Student: Which surface does this minibinder cover? The target is a Bacillaceae protein containing an Activator of Hsp90 ATPase homologue 1/2-like C-terminal domain.

Target: MSESNVVQEIKKQATFHAPIEKVWKAVATSDGIAEWFMPNDFKSVEGHQFFIKSQFETSKCEVLTINEPKELSFTWGEFGWIVTFYLEEKEGKTEFTMVHSGWGIPDETIPGTSRTYQTTRNIMDNGWARLVDVSLRKVVERK

Starting binder: MTREEVLERIYKYIDKKLKKVPEEFDYYRELLSKKIESYSDSDLKMMLEAFEVGMPLELVIRVFD

Modelled complex:
């Protein structure tokens, strides 16, 4: 009932048949992120505040870590979510890992919503699987 | 729930977002409906759940595209 009573982070791993530089461009530039994730005004500068936004939605974000071409992290929204990308080149391919952390207590409602952390995490887990294995893969493995 | 009931709920979410762009409402509504109505029952159920947790419209469409 104590210290480990938070929702487990989402973790998605993929091996992309693409060089690490191409995968980095897809996940660490504004145009790249827009192709598989969302429109945005990201800049690759630690501490840069940006928005994931469209004509329908806006989410406030901040770049936390940049270690090109190996690691990028940023906050997503204002409730503690952090998205982290790890890249490692291995035998001419890229080992890619996405971690979505910053979840709260399972039964608590996420501020400003009617859904619990557990329910939201489970639904987003499915969404991340498709974004990584289908959408991002299409971008980085296109000829 | 029936496929029709799921679609009706999905369109409620979509229409609420499209009201922010009233001059383009019919264009986007038609474009999105053609995509959505080709999805499997399983995908539609997952799509409705994504809307219910507040996933952005463009992200939901990207996930299921």
């Amino acid at each position: 009932m104590s210290e480990s009573n938070v929702v487990q982070e989402i973790k998605k791993q993929a091996t992309f048949h693409a060089p690490i530089e191409k995968v980095w461009k897809a996940v660490a530039t504004s145009d790249g992120i827009a192709e598989w994730f969302m429109p945005n005004d990201f800049k690759s500068v630690e501490g840069h505040q940006f928005f994931i936004k469209s004509q329908f939605e806006t989410s406030k974000c901040e770049v936390l870590t940049i270690n090109e071409p190996k690691e990028l992290s940023f906050t997503w929204g204002e409730f503690g979510w952090i998205v982290t990308f790890y890249l490692e080149e291995k035998e001419g391919k890229t080992e890619f890992t996405m971690v979505h952390s910053g979840w709260g207590i399972p039964d608590e409602t996420i501020p400003g919503t009617s859904r619990t952390y557990q329910t939201t995490r489970n639904i987003m887990d499915n969404g991340w699987a498709r974004l990584v294995d289908v959408s991002l893969r299409k971008v980085v493995e296109r000829k | 729930m029936t496929r029709e009931e799921v679609l009706e709920r999905i369109y409620k979410y979509i229409d609420k977002k499209l009201k922010k762009v009233p001059e383009e409402f019919d264009y986007y509504r038609e474009l999105l409906s053609k995509k959505i109505e080709s999805y499997s029952d399983s995908d539609l159920k997952m799509m409705l759940e994504a809307f219910e947790v507040g996933m952005p419209l463009e992200l939901v469409i990207r996930v299921f595209d």

Tutor: It covers the target's Ala34 to Pro39, the Ser54 to Glu57 loop, and a helical face including Ile123, Arg130 and Leu131. All structures and outcomes here are computed predictions, not measurements.

Student: With the starting design as the running best, does M46F undermine binding?

Tutor: No, it is predicted to keep pace. Met46, in the binder's third helix, touches the target's Asn126. Phenylalanine also reaches Ile123 and Arg130 there, without evident benefit, so the swap is dropped.

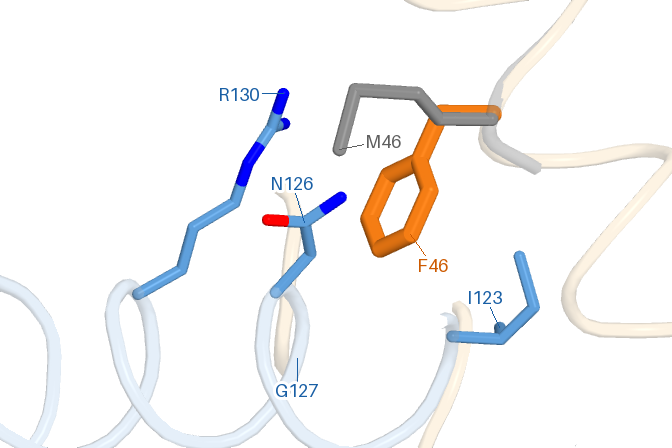
M46F beside target Ile123, Asn126 and Arg130, with old side chains gray, new ones orange and target residues blue. In every panel, a dashed line is a polar contact in that particular model; the discussion ignores those that don't recur across predictions.

Student: Is M46R+V53Y+R62M a gain, a loss or neutral?

Tutor: A large predicted loss, with no reliable binding pose. Binder Val53 originally nestles against target Arg115, Thr120 and Ile123, where tyrosine may be too bulky. Methionine cannot reproduce binder Arg62's side-chain hydrogen bonds to the backbone of target Ala34 and Glu35. The swaps' shares cannot be separated.

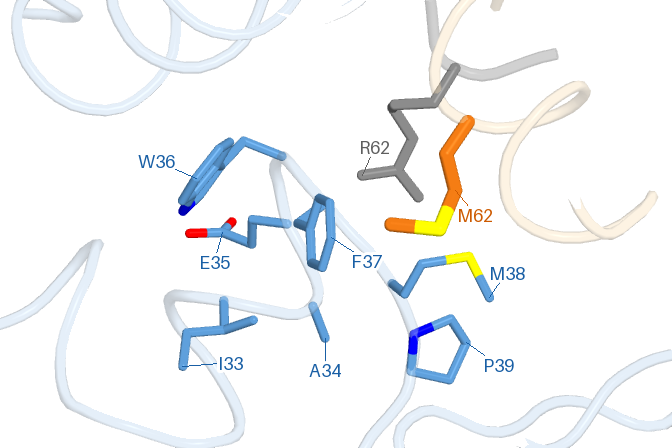
R62M, overlaid on the earlier pose, near target Ala34, Glu35 and Trp36.

Student: Does M46R+R62P+V63L weaken or strengthen the grip?

Tutor: It weakens the modelled grip greatly, leaving the placement uncertain. Proline removes Arg62's hydrogen bonds and could distort the binder's fourth helix. Arginine at 46 may also be repelled by the target's nearby Arg130.

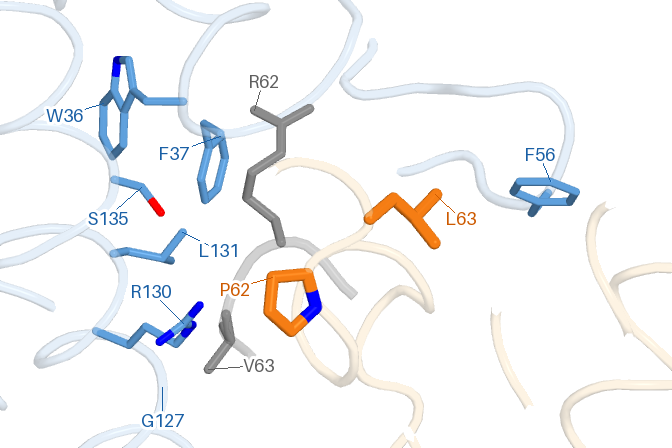
R62P+V63L near target Trp36, Arg130 and Leu131.

Student: Will the target be bound less tightly after E49K+L59F+R62Y?

Tutor: Yes, far less tightly in the prediction, and no convincing complex forms. Binder Leu59 normally sits among the target's hydrophobic Phe37, Met38, Trp76 and Leu131, where a ring might not fit. But Arg62 goes too, and the charge reverses beside target Ile123.

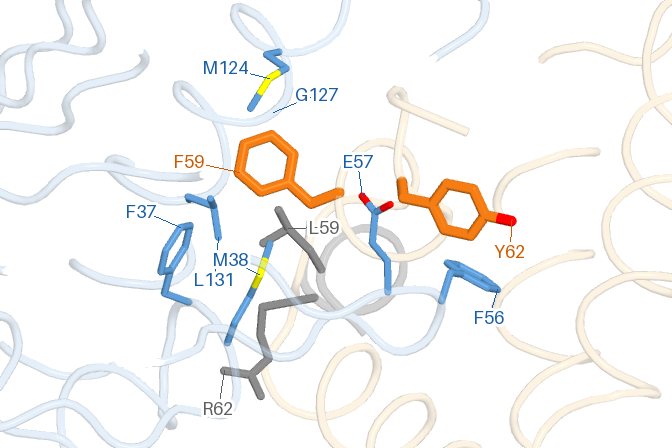
L59F+R62Y near target Phe37, Met38 and Leu131.

Student: Does A50V damage binding?

Tutor: It does; predicted binding suffers, and the pose becomes doubtful. Binder Ala50 only grazes target Ile123. Valine branches close to the backbone, which may be awkward in this helix.

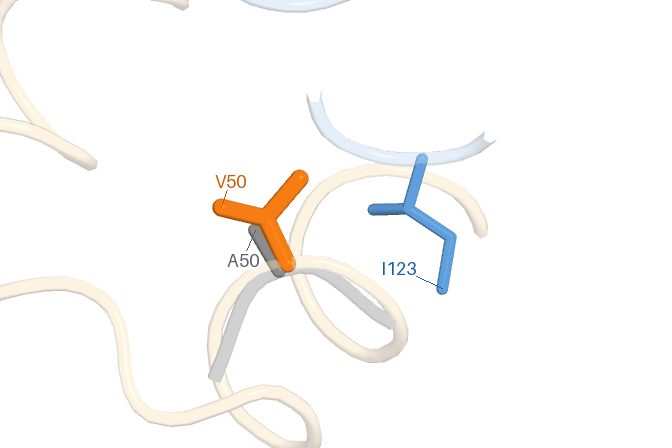
A50V beside target Ile123.

Student: Does P56N make it bind better?

Tutor: No, it is predicted to bind much worse, with no dependable pose. Pro56, in the loop before the binder's fourth helix, rests on target Met38 and Glu57. Flexible, polar asparagine probably sacrifices both that packing and the loop's stiffness.

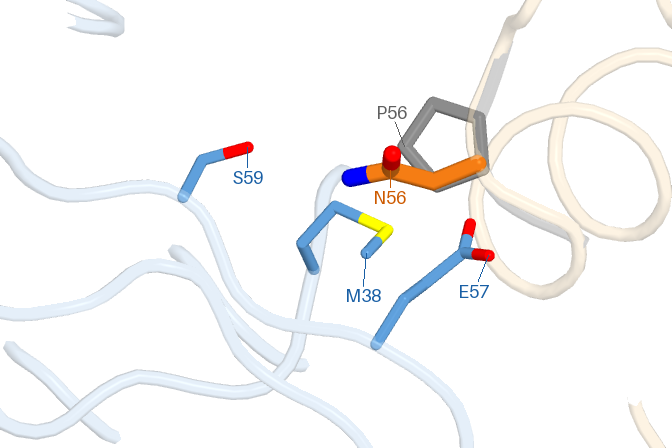
P56N near target Met38 and Glu57.

Student: Does K20P undermine what the running best does well?

Tutor: Yes, the predictions say so, and the docking is uncertain. Lys20, in the binder's first helix, hydrogen-bonds to the backbone of target Phe56. Proline cannot donate that bond and may bend the helix.

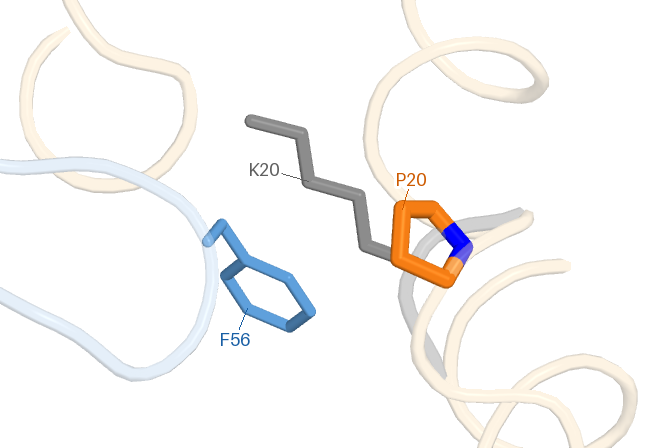
K20P beside target Phe56.

Student: How would you label R62L?

Tutor: A large computed loss, without a trustworthy pose. This isolates binder Arg62, which lies against target Trp36 and Leu131 while bonding to backbone. Leucine is hydrophobic enough for the packing, so the missing reach and hydrogen bonds probably matter.

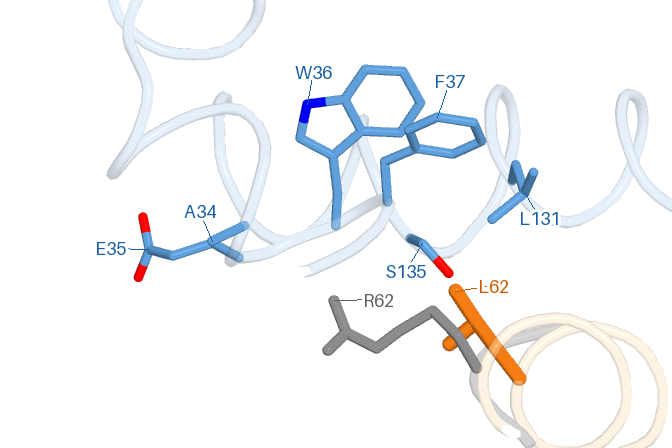
R62L near target Ala34, Glu35, Trp36 and Leu131.

Student: Which way does E58G+V63Y move the grip?

Tutor: The predicted grip weakens, and no clear pose emerges. Glycine removes binder Glu58's packing against target Met38, Pro39, Ser54 and Phe56. Tyrosine may overcrowd binder Val63's place against target Gly127, Arg130 and Leu131.

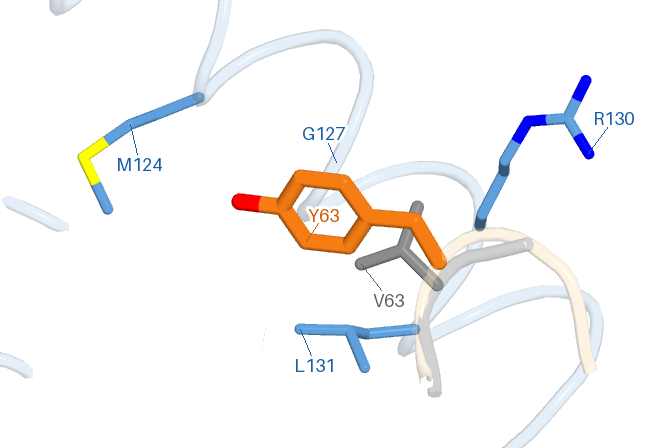
V63Y near target Gly127, Arg130 and Leu131.

Student: Is the target held less tightly after K17Y+E58N+V63L?

Tutor: Yes, less tightly as modelled, in no well-defined position. Tyrosine cannot form binder Lys17's salt bridge with target Glu57, asparagine shortens the reach at 58, and leucine reshapes 63. Any of these could contribute.

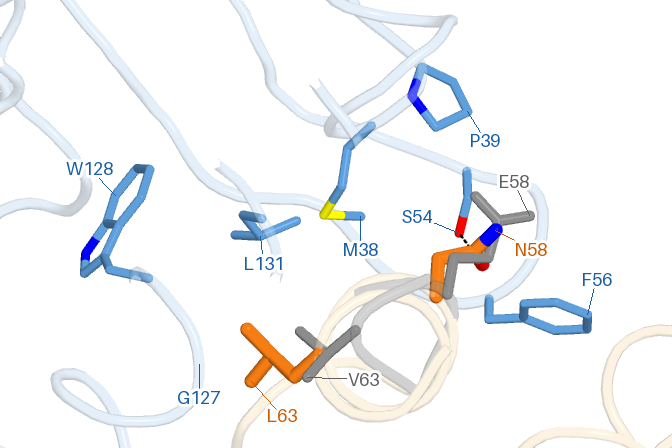
E58N+V63L near target Met38, Pro39, Gly127 and Leu131.

Student: Is Y28A+M55V damaging?

Tutor: It is; predicted binding suffers badly, with no credible pose. Tyr28, in the binder's second helix, hydrogen-bonds to target Gln55 and lies against Phe56, while binder Met55 reaches target Met124. Both replacements are shorter and probably leave gaps.

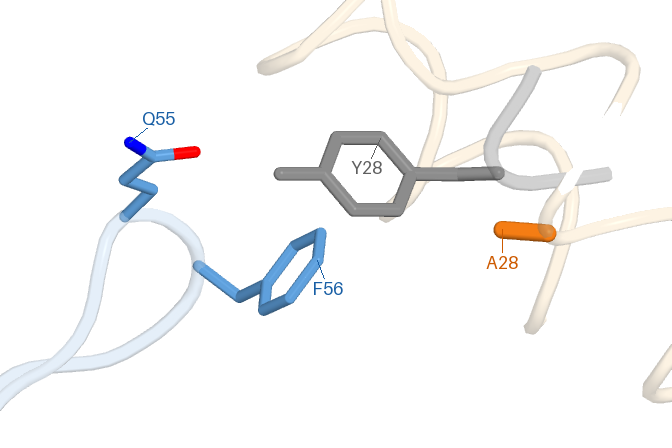
Y28A near target Gln55 and Phe56.

Student: Does L57V+E58Q improve binding?

Tutor: No, computed binding stays about the same, and the mutant is set aside. Binder residue 57 keeps its backbone hydrogen bond to target Glu57, and Gln58 still meets target Met38, Pro39 and Ser54, suggesting its charge is dispensable. Both lose contact with target Phe56, as binder Lys20 loses its hydrogen bond there, at little apparent cost.

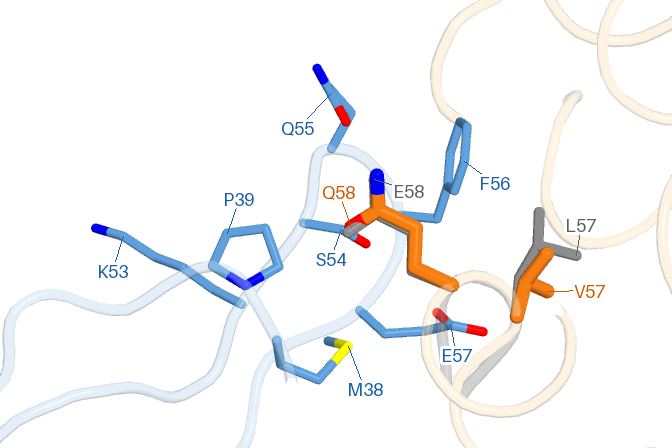
L57V+E58Q near target Met38, Pro39, Phe56 and Glu57.

Student: Does M46W+L57D+R62M undermine the interface?

Tutor: Yes, severely, according to the prediction, which finds no secure pose. Aspartate puts a negative charge beside the target's Phe56 and acidic Glu57, and tryptophan adds bulk near its Asn126. Losing binder Arg62 might be enough alone.

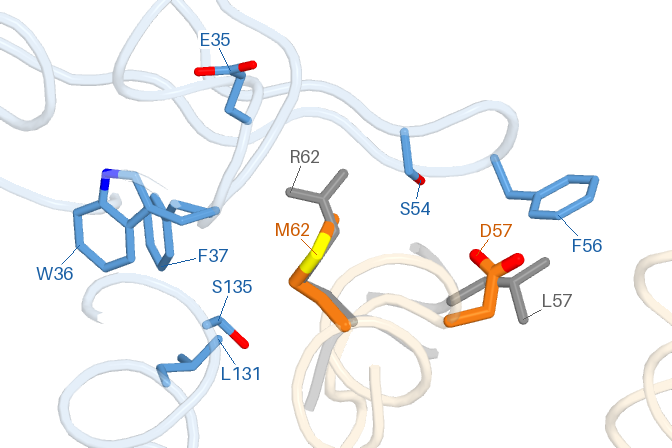
L57D+R62M near target Glu35, Trp36 and Phe56.

Student: Gain, loss or neutral for M46F+V63I+F64I?

Tutor: A predicted gain, and it becomes the running best. Ile63 keeps valine's contacts with target Gly127, Arg130 and Leu131, perhaps filling the space better. Phe46 meets target Gly127 instead of Asn126, Ile64 merely brushes target Arg130 where phenylalanine packed, and binder Met55 leaves target Met124. M46F alone is neutral, but no single swap can claim the credit.

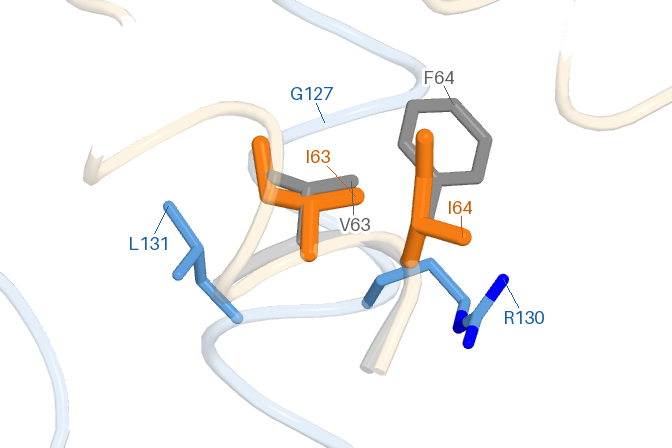
V63I+F64I near target Gly127, Arg130 and Leu131.

Student: Does E8K strengthen or weaken the grip?

Tutor: Neither; the expected grip is essentially unchanged, so it is not kept. Position 8, in the binder's first helix, makes no lasting target contact with either charge.

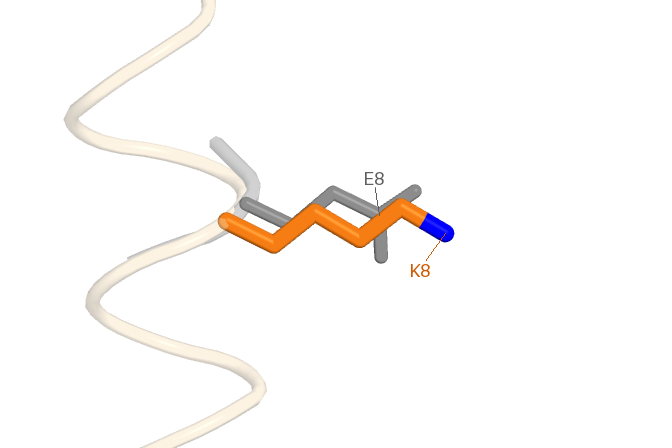
E8K, with no target residue close enough to draw.

Student: Will E52Y leave the target less tightly bound?

Tutor: Yes, that is the prediction. Binder Glu52 forms a salt bridge with target Arg115. Tyrosine still lies against that residue, with a backbone hydrogen bond, but this apparently cannot replace the charge pairing.

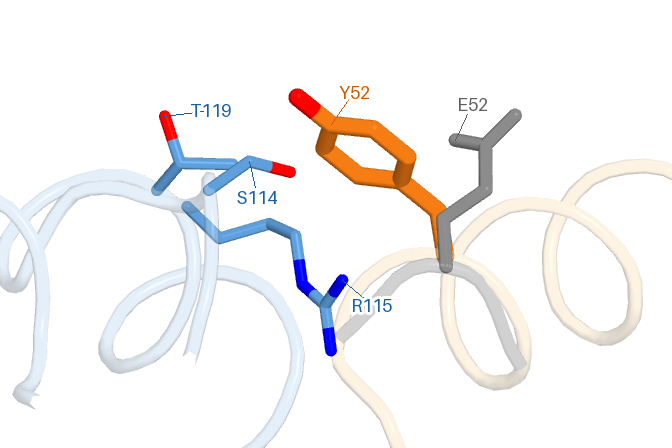
E52Y near target Ser114, Arg115 and Thr119.

Student: Does E49Q+G54D harm binding?

Tutor: It doesn't; predicted binding improves, making this the running best. Gln49 touches target Ile123 as glutamate did, and a neutral side chain may suit that hydrophobic neighbor. Binder loop position 54 has no steady target contact before or after, and binder Lys17 stops packing against target Glu57. The contacts don't explain the gain.

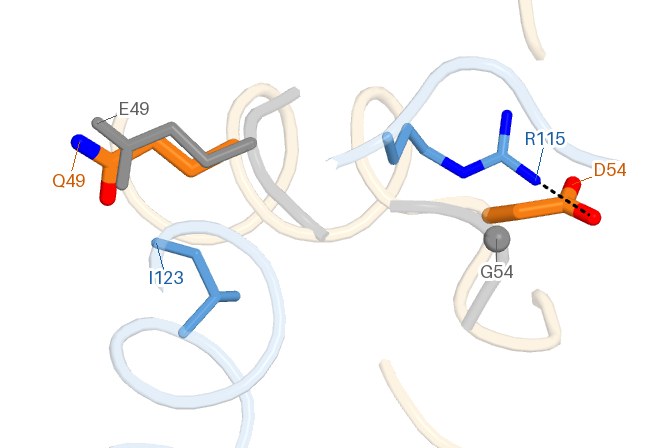
E49Q+G54D near target Arg115 and Ile123.

Student: Does Y28H+E52L bind better?

Tutor: No, worse in the prediction. His28 keeps the hydrogen bond to target Gln55 and the contact with Phe56, but no longer packs against Gln55. Leu52 leans on target Arg115, which Glu52 now hardly touches. The smaller ring or the lost charge could be responsible.

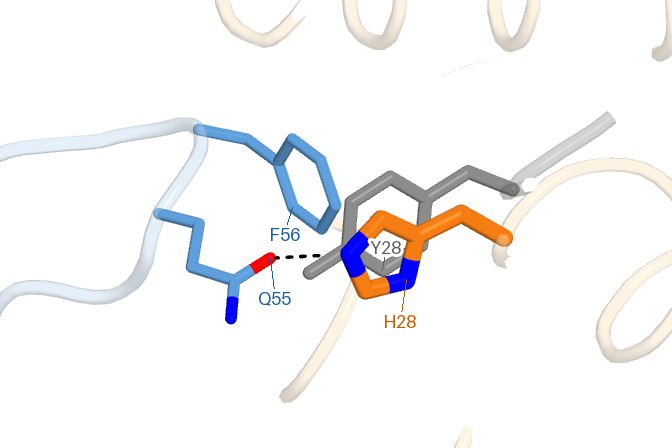
Y28H near target Gln55 and Phe56.

Student: Does A50L undermine the running best?

Tutor: No, it is predicted to build on it, and is kept. Leucine settles against target Ile123, which alanine scarcely reaches. Binder Phe46 shifts from target Gly127 to Asn126 and Arg130, and binder Lys17 again packs against target Glu57. Leucine's longer reach and fondness for helices may explain why it differs from valine, though that mutant has a different background.

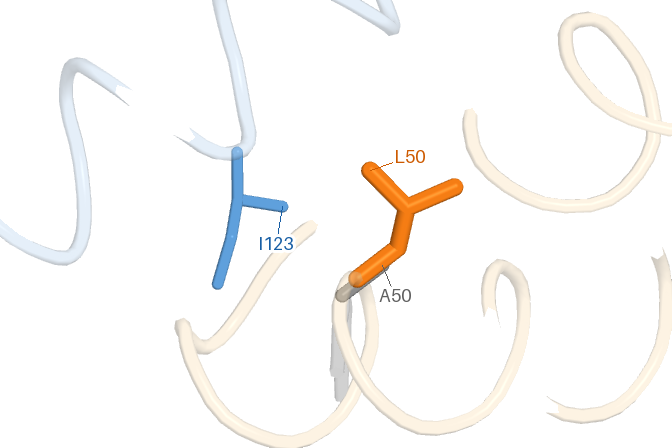
A50L beside target Ile123.

Student: Which design is best overall?

Tutor: The one carrying M46F+E49Q+A50L+G54D+V63I+F64I, with a confidently modelled interface and far better predicted binding than the start.

Final binder: MTREEVLERIYKYIDKKLKKVPEEFDYYRELLSKKIESYSDSDLKFMLQLFEVDMPLELVIRIID

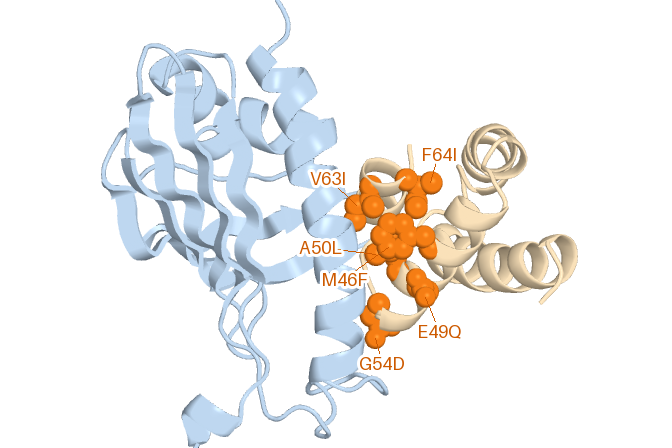
The final complex, with the target pale blue, the binder pale orange and changed side chains as orange spheres.

Student: So what does this target want from a binder?

Tutor: The predictions favor arginine at binder position 62, bonding to the backbone of target Ala34 and Glu35, and proline at 56 against target Met38. They favor moderate-sized hydrophobic side chains along the target's helical face: Leu50 and Val53 against Ile123, and Leu59 and Ile63 against Leu131. Of those four, only Leu50 is tested alone.

The best design also keeps Lys17, Lys20 and Tyr28 around the target's Gln55 to Glu57, and Glu52 near its Arg115, and has neutral glutamine at 49. The predictions argue against replacing Arg62 or Pro56, proline at 20, valine at 50 and tyrosine at 52. Less certainly, since those swaps come in groups, they discourage aromatic rings at 53, 59 and 63.